# Minibinder mutations against a Streptomyces beta-propeller protein

The target is a PQQ-binding-like beta-propeller repeat protein from Streptomyces, possibly a single domain of it.

Target sequence: MRCPPLGGRRHESWKFEAGDEVQAPPAVANGMAYFGSVDGKLHAVDTATGRQRWDLAVDGGVTAGRGGLFNSPVLNGNVVYVTTGHGLYAVDAATGRERWRHATDRSFGWSPVMADEMLYAVGFDRSRSSTLYALKL

Starting binder: QSSRPARIALRALMKFLKKAKKNGKIDKKVAKSILKELAKEIEEDEIVEVTNPGVTEEDAKILMEFLKEIAKQ

Computed backbone of the complex, before any changes:
């Protein structure tokens, strides 16, 4: 499993071995790349060296189908937001500590969207109804 | 703690985006007005949610794309 380098003009590359598949592009800011793997871990990796600074087993690392991190994280300030099959999570970008979670019976199929200092997310259930979530950043 | 005005505003946004999908166009002034009202009604530590059985998973994909388009403004 591999995360390609994010620099546009670099000839160098590094490969980071996540514990499982990485299916979505990382969020990149301030020399760090943040990305999830299907085993439910969120990784923070230095973009210049490929060295991991921290990881977090989001929601305890549950991977039973919908517990994996299949969506790109979104970064605002010092907070990384991730959507999972079990909820919406806010993680401290510097330390990897969970700041808060909003656990739900909905599965999130897309990354959150930032607009006008707000964060939006959409979750769904198997009955094909959707729930729209909104919070201030 | 959730706010009824915030839920009403969020439901209005969901309905607006669904109509924009049907029409193939988004009225950016109306969208920004709804987003502005929503931001006024949501408390700092609040996550507001609304569920609408008439908004399918396919509709949700379109809603997220429209939100991204508005955010580029």
């Amino acid at each position: 499993m591999r995360c390609p380098p994010l620099g546009g003009r670099r000839h160098e590359s590094w490969k980071f071995e996540a514990g499982d598949e990485v299916q979505a592009p990382p969020a990149v800011a301030n020399g760090m790349a943040y990305f999830g793997s299907v085993d439910g871990k969120l990784h923070a990796v230095d973009t210049a060296t490929g060295r991991q600074r921290w990881d977090l087993a989001v929601d305890g690392g549950v991977t039973a189908g919908r517990g994996g991190l299949f969506n790109s994280p979104v970064l605002n300030g010092n907070v990384v937001y991730v959507t999972t099959g079990h909820g919406l999570y806010a993680v401290d970008a510097a330390t990897g500590r969970e700041r808060w979670r909003h656990a739900t019976d909905r599965s999130f199929g897309w990354s959150p969207v930032m607009a006008d200092e707000m964060l939006y997310a959409v979750g769904f259930d198997r009955s094909r109804s959707s729930t729209l979530y909104a919070l201030k950043l | 703690q959730s706010s009824r005005p915030a839920r009403i505003a969020l439901r209005a946004l969901m309905k607006f985006l669904k109509k924009a999908k049907k029409n193939g166009k988004i009225d950016k002034k109306v969208a920004k007005s709804i987003l502005k009202e929503l931001a006024k009604e949501i408390e700092e530590d609040e996550i507001v949610e609304v569920t609408n059985p008439g908004v399918t998973e396919e509709d949700a994909k379109i809603l997220m794309e429209f939100l991204k388009e508005i955010a580029k403004q």

All structures here are modelled, and each mutation's effect is judged from a computed rating of the interface rather than measured.

## Leu13 to Ala, Leu67 to Arg

The binder's helical Leu13 and Leu67 both touch target Tyr120, and Leu67 also meets target Val113. What if they become Ala and Arg?

Prediction: Affinity is expected to fall sharply from the starting baseline. The binder cannot be placed reliably. Shrinking one leucine and charging the other probably spoils a hydrophobic patch.

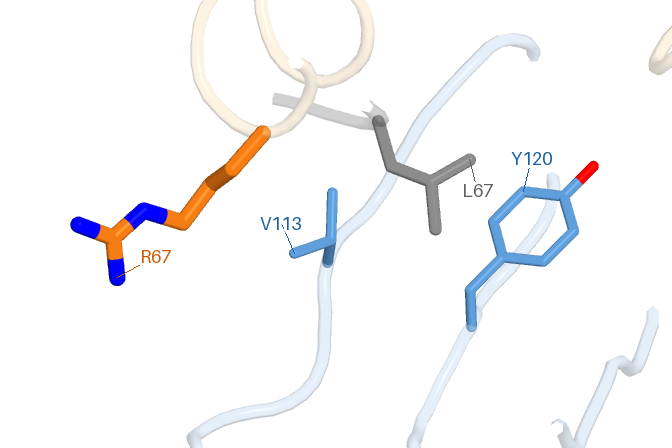
Leu67 to Arg near target Val113 and Tyr120, overlaid on the earlier pose, with the old side chain gray, the new orange and target residues blue. Here and below, any dashes link polar atoms that lie close in one sampled model; the discussion ignores those that don't recur across predictions.

## Ile47 to Val, Glu49 to Lys

On the binder's strand, Ile47 contacts target Trp100, His102 and Leu135, while Glu49 hydrogen-bonds to His102. How do Val and Lys fare?

Prediction: Predicted binding is greatly reduced. The shorter Val no longer reaches Trp100, and Lys loses the hydrogen bond. Either loss could be responsible.

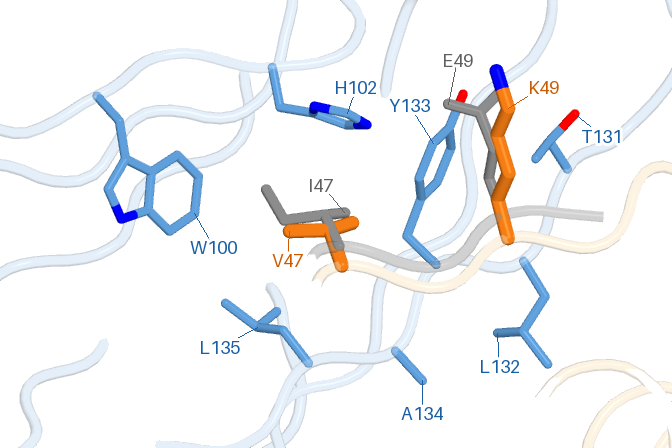
Ile47 to Val and Glu49 to Lys near target Trp100, His102 and Leu135.

## Glu49 to Asp

Besides bonding to target His102, Glu49 lies against target Thr131 and Tyr133. What does Asp do here?

Prediction: The variant is a poorer predicted binder. Asp keeps the charge and the Thr131 and Tyr133 contacts but loses the His102 bond, suggesting that reach matters.

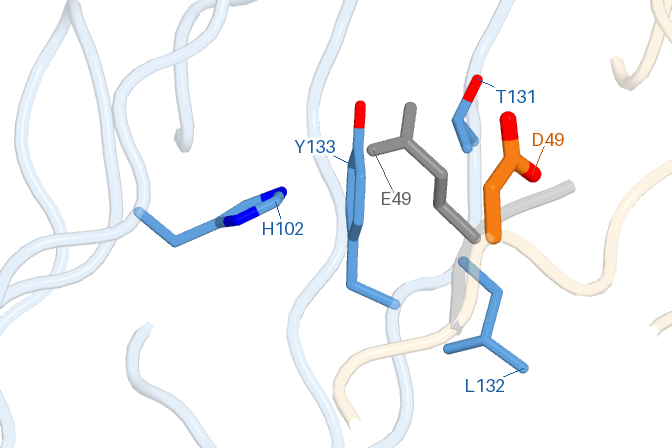
Glu49 to Asp beside target His102, Thr131 and Tyr133.

## Glu44 to Pro

The binder's loop residue Glu44 only grazes target Lys136. What happens with Pro?

Prediction: Predicted binding is essentially unchanged, and the baseline stays. Pro makes no lasting contact, and Glu probably contributed little.

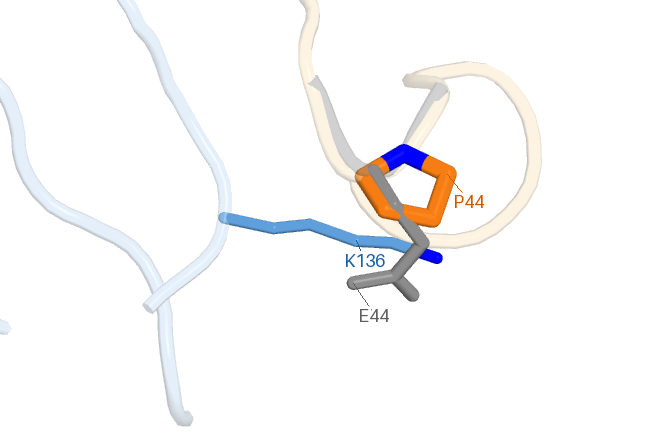
Glu44 to Pro near target Lys136.

## Ile47 to Phe, Val50 to Pro

Ile47 sits against target Trp100, His102 and Leu135, and Val50 pairs its backbone with target Leu132. What if they become Phe and Pro?

Prediction: The pair is computed to be strongly unfavorable. Phe trades Trp100 for target Tyr133, and the Leu132 pairing disappears. Proline has no amide hydrogen to donate, which plausibly disrupts the strand.

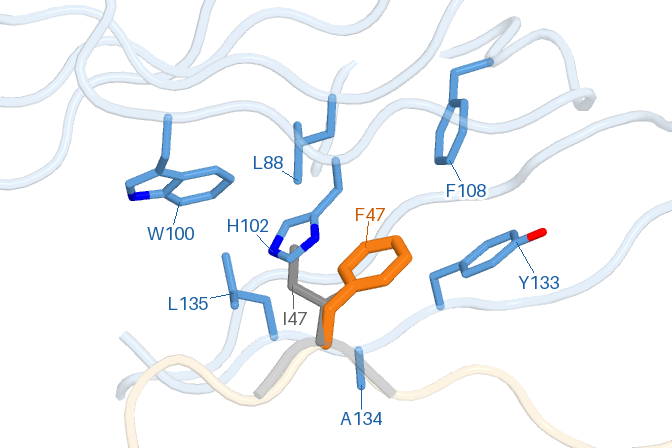
Ile47 to Phe among target Trp100, His102, Tyr133 and Leu135.

## Ile47 to His, Val48 to Ile

Next to Ile47 and its aromatic target partners, Val48 forms a backbone bond with target Ala134. How do His47 and Ile48 compare?

Prediction: They are inferior by the score. The backbone bond survives, but His leaves target Trp100 and His102 for Tyr133. A polar ring may suit this site less well.

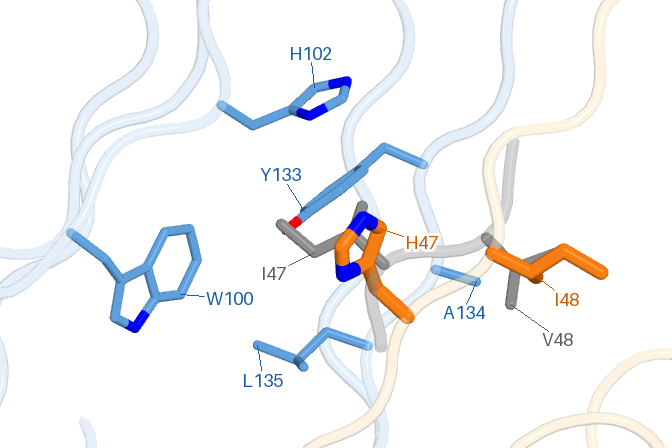
Ile47 to His and Val48 to Ile near target Trp100, His102 and Ala134.

## Leu35 to Gln, Ala39 to Asp, Val50 to Met, Glu58 to Phe

Binder Leu35, Ala39 and Val50 meet target Tyr120, Met118 and Leu132 respectively, while Glu58 has no regular partner. What follows from Gln35, Asp39, Met50 and Phe58?

Prediction: Expected affinity drops steeply. Gln bonds to target Asp116, Asp forms a salt bridge with target Lys136, Met keeps the strand pairing, and Phe stays unengaged. The polar gains may not repay the lost packing against Tyr120 and Met118.

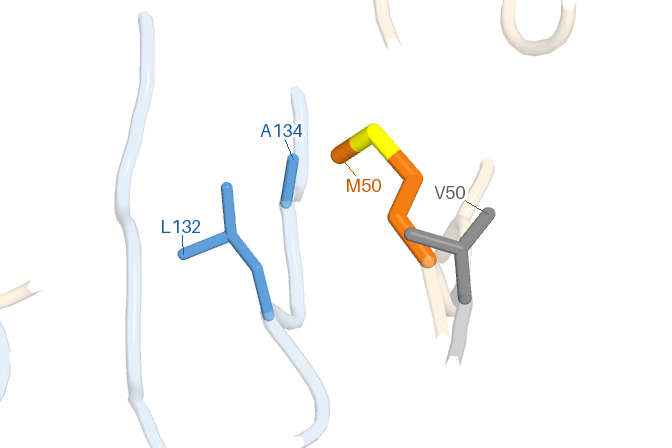
Val50 to Met beside target Leu132 and Ala134.

## Met14 to Ile, Leu38 to Met, Glu43 to Trp, Glu57 to Asp

Met14 touches target Leu132, Leu38 covers target Met118 and Tyr120, Glu43 brushes target Lys136, and Glu57 meets target Trp110 and Phe124. What about Ile14, Met38, Trp43 and Asp57?

Prediction: This is a much poorer predicted binder. Ile retains Leu132 and Trp finds no partner, while Met loses Met118 and Asp exchanges Trp110 for a bond to target Ser130. Thinner hydrophobic packing is one possible cause.

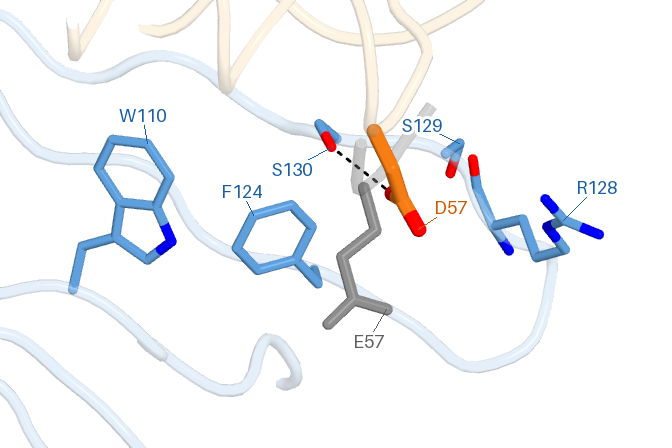
Glu57 to Asp near target Trp110, Phe124 and Ser130.

## Ala39 to Glu, Ile42 to Met, Glu44 to Pro, Asp45 to Gly

Ala39 and Ile42 contact target Met118 and make backbone hydrogen bonds to target Lys136, whereas Glu44 and Asp45 hardly engage. What do Glu39, Met42, Pro44 and Gly45 bring?

Prediction: They are expected to enhance affinity and become the baseline. Glu, Met and Pro all nestle against Lys136, and binder Gly45 and Glu46 pair with its backbone. This extended pairing and packing may outweigh Glu39's proximity to the negative target Asp116. Pro44 alone was neutral, and no single mutation can be credited.

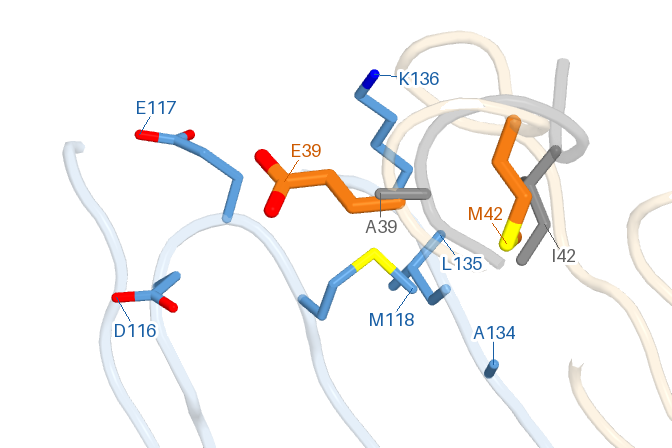
Ile42 to Met and Ala39 to Glu around target Met118 and Lys136.

## Leu35 to Met

Leu35, in the binder's second helix, rests against target Tyr120. How does Met compare?

Prediction: Predicted binding is improved, and Met35 joins the baseline. It touches the same tyrosine, so the contacts offer no clear explanation. Its flexible side chain may fit the ring better.

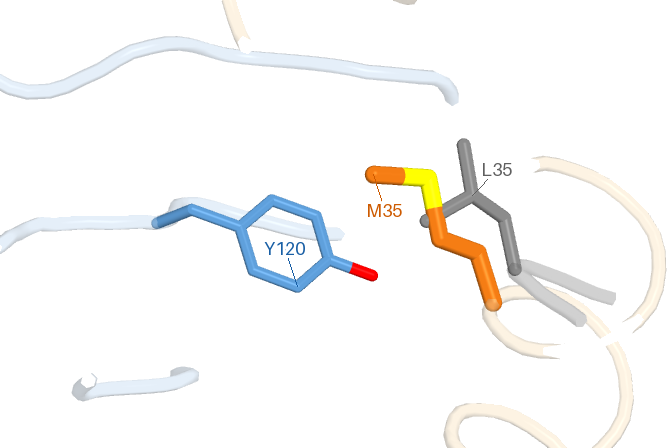
Leu35 to Met beside target Tyr120.

## Met14 to Phe

Met14, in the binder's first helix, contacts target Leu132. What does Phe change?

Prediction: The score is about level, so Met stays. Phe additionally reaches target Ser130 and Thr131, suggesting room for a ring but no reward for it.

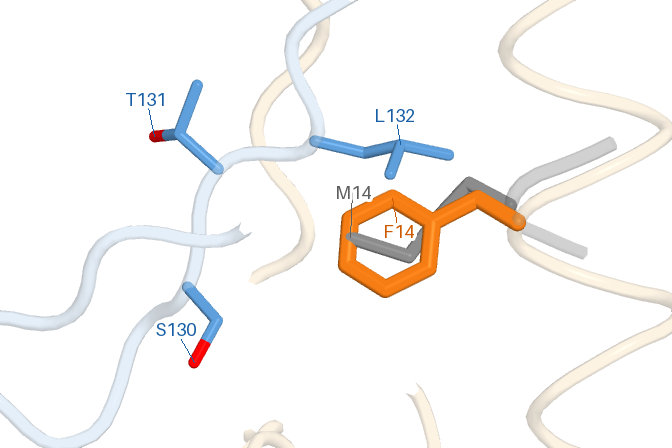
Met14 to Phe near target Ser130, Thr131 and Leu132.

## Lys28 to Ile, Thr51 to Lys

Helical Lys28 has no stable target contact, and Thr51 on the strand hydrogen-bonds to target Thr131. What happens with Ile28 and Lys51?

Prediction: The pair is computed to be favorable and is carried forward. Ile remains unengaged and Lys gives up the bond, but binder Asn52 engages target Ser130 more fully and binder Ala60 reaches target Phe124. The benefit may therefore be indirect.

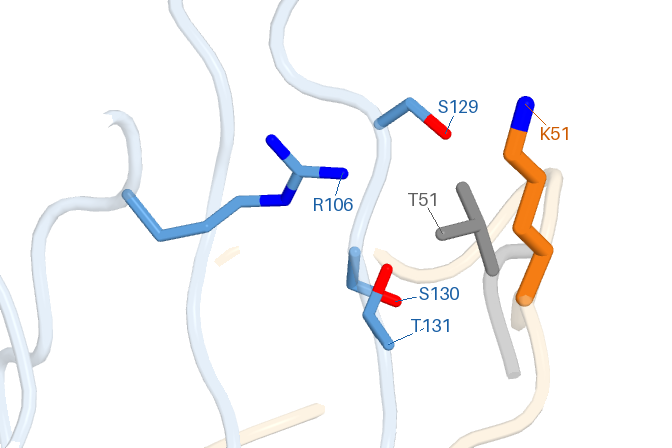
Thr51 to Lys near target Arg106, Ser130 and Thr131.

## Ala60 to Ser

Ala60, in the binder's third helix, touches target Phe124. How does Ser fare?

Prediction: The change is computed to be neutral and is not kept. Ser also meets target Trp110 and Val122, and is probably small enough to be tolerated.

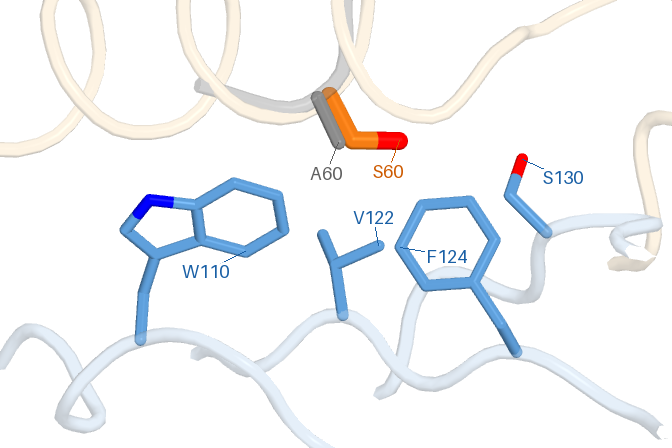
Ala60 to Ser among target Trp110, Val122 and Phe124.

## Leu10 to Ile, Glu39 to Asp, Ile47 to Leu, Lys61 to Glu

Leu10 contacts target Leu132 and Ala134, Glu39 target Glu117, Met118 and Lys136, Ile47 target Trp100, and Lys61 target Trp110. What about Ile10, Asp39, Leu47 and Glu61?

Prediction: Together they are expected to reduce affinity. Ile10 and Glu61 keep their partners, and Asp39 leaves Glu117 but gains a salt bridge to Lys136. Leu47 loses Trp100, like every earlier replacement there, making it a plausible contributor.

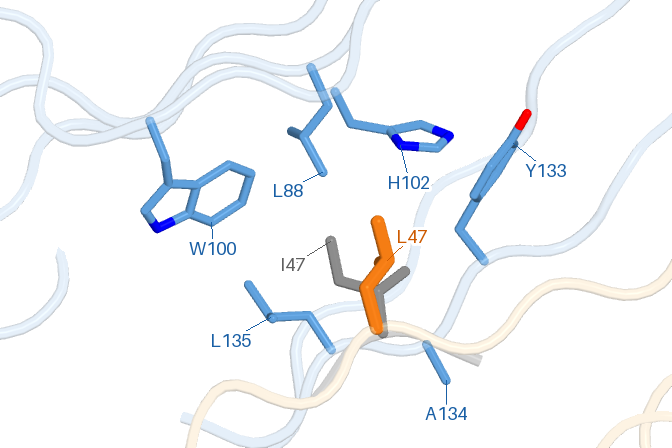
Ile47 to Leu near target Trp100, His102, Tyr133 and Leu135.

## Glu57 to Ser, Lys61 to Arg

In the binder's third helix, Glu57 meets target Phe124 and Lys61 meets target Trp110. What do Ser and Arg do?

Prediction: Predicted binding is about unchanged, and the baseline stands. Both contacts persist, so neither seems to require its original side chain.

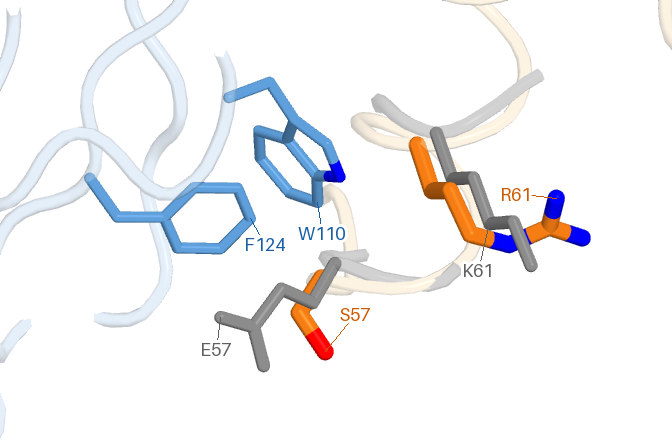
Glu57 to Ser and Lys61 to Arg beside target Trp110 and Phe124.

## Glu39 to Ser, Met42 to Phe

Glu39 and Met42 both lie against target Met118 and Lys136, with Met42 also reaching target Leu135. What if they become Ser and Phe?

Prediction: The variant is inferior by the score. Phe swaps Leu135 for target Ala134, and both Ser39 and binder Pro44 lose their packing against Lys136. A looser fit around that lysine may be the cause.

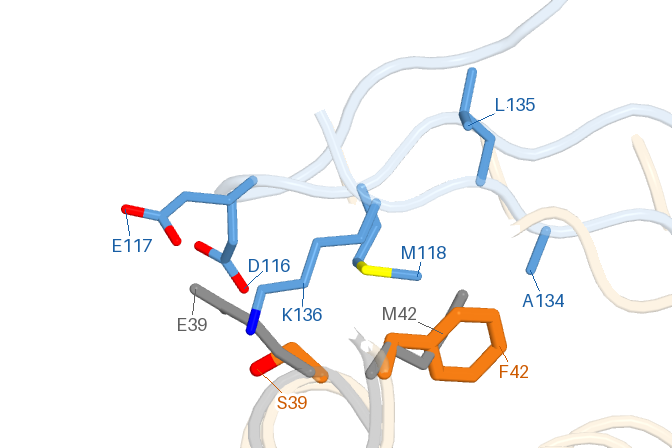
Met42 to Phe and Glu39 to Ser near target Met118, Leu135 and Lys136.

## Leu10 to Tyr, Lys68 to Ile

Helical Leu10 touches target Leu132 and Ala134, and Lys68 touches target Val113. How do Tyr and Ile compare?

Prediction: Predicted binding is far weaker. Ile keeps Val113, but Tyr has no lasting target contact, and binder Leu13 and Leu38 leave target Tyr120. The bulky ring may displace the helices.

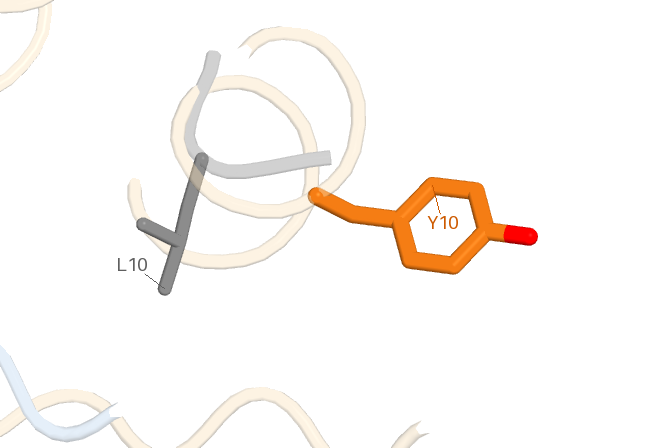
Leu10 to Tyr, with the old binder overlaid on the new pose and no target residue near enough to draw.

## Leu38 to Phe, Asn52 to Tyr

Leu38 covers target Met118 and Tyr120, while loop residue Asn52 hydrogen-bonds to and rests against target Ser130. What follows from Phe and Tyr?

Prediction: The pair is computed to be highly unfavorable. Phe adds target Ala134, but Tyr retains only the backbone pairing with Ser130. Crowding or the loosened loop could explain the drop.

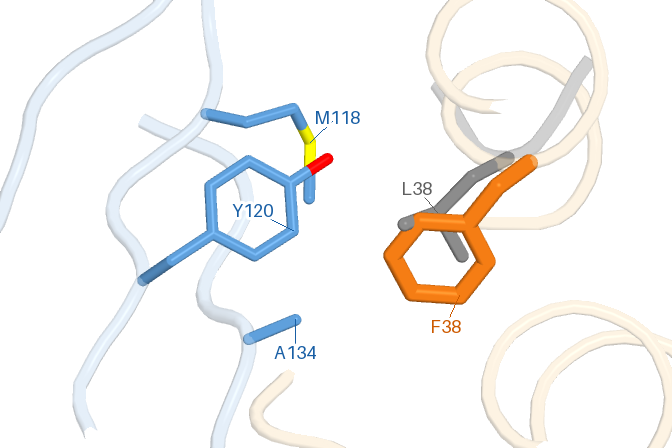
Leu38 to Phe among target Met118, Tyr120 and Ala134.

## The final design and what the target favors

The best design carries Ile28, Met35, Glu39, Met42, Pro44, Gly45 and Lys51. It is a far better predicted binder than the start, with a confidently modelled interface.

Final binder: QSSRPARIALRALMKFLKKAKKNGKIDIKVAKSIMKELEKEMEPGEIVEVKNPGVTEEDAKILMEFLKEIAKQ

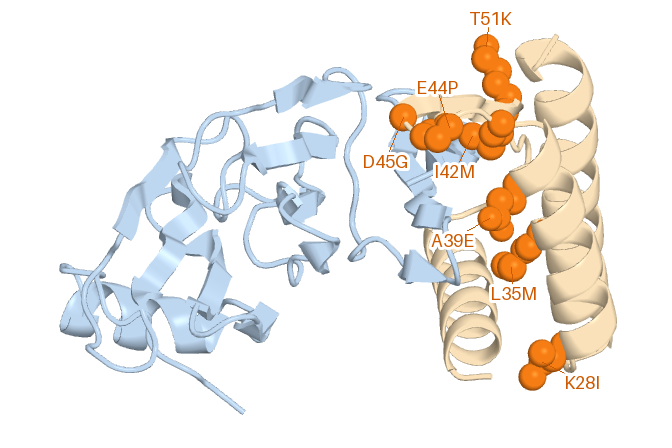
The final complex, with the target pale blue, the binder pale orange and mutated side chains as orange spheres.

The predictions favor a binder whose backbone pairs with target Lys136, Ala134, Leu132 and Ser130, through binder Gly45, Glu46, Val48, Val50 and Asn52. Along that strand, they favor Ile47 against target Trp100 and Glu49 over the shorter Asp, although its His102 bond is absent from the final model.

They also favor aliphatic side chains at binder positions 10, 13, 35, 38 and 67, covering target Val113, Met118, Tyr120, Leu132 and Ala134, with Met preferred at 35. Glu39 and Met42 suit the surface around target Lys136. Binder positions 14, 57, 60 and 61 allow some variation.

Designs fare worse with proline at 50, polar replacements in the hydrophobic patch, or aromatic rings at 10, 38, 42, 47 or 52, though each was tried only alongside other mutations.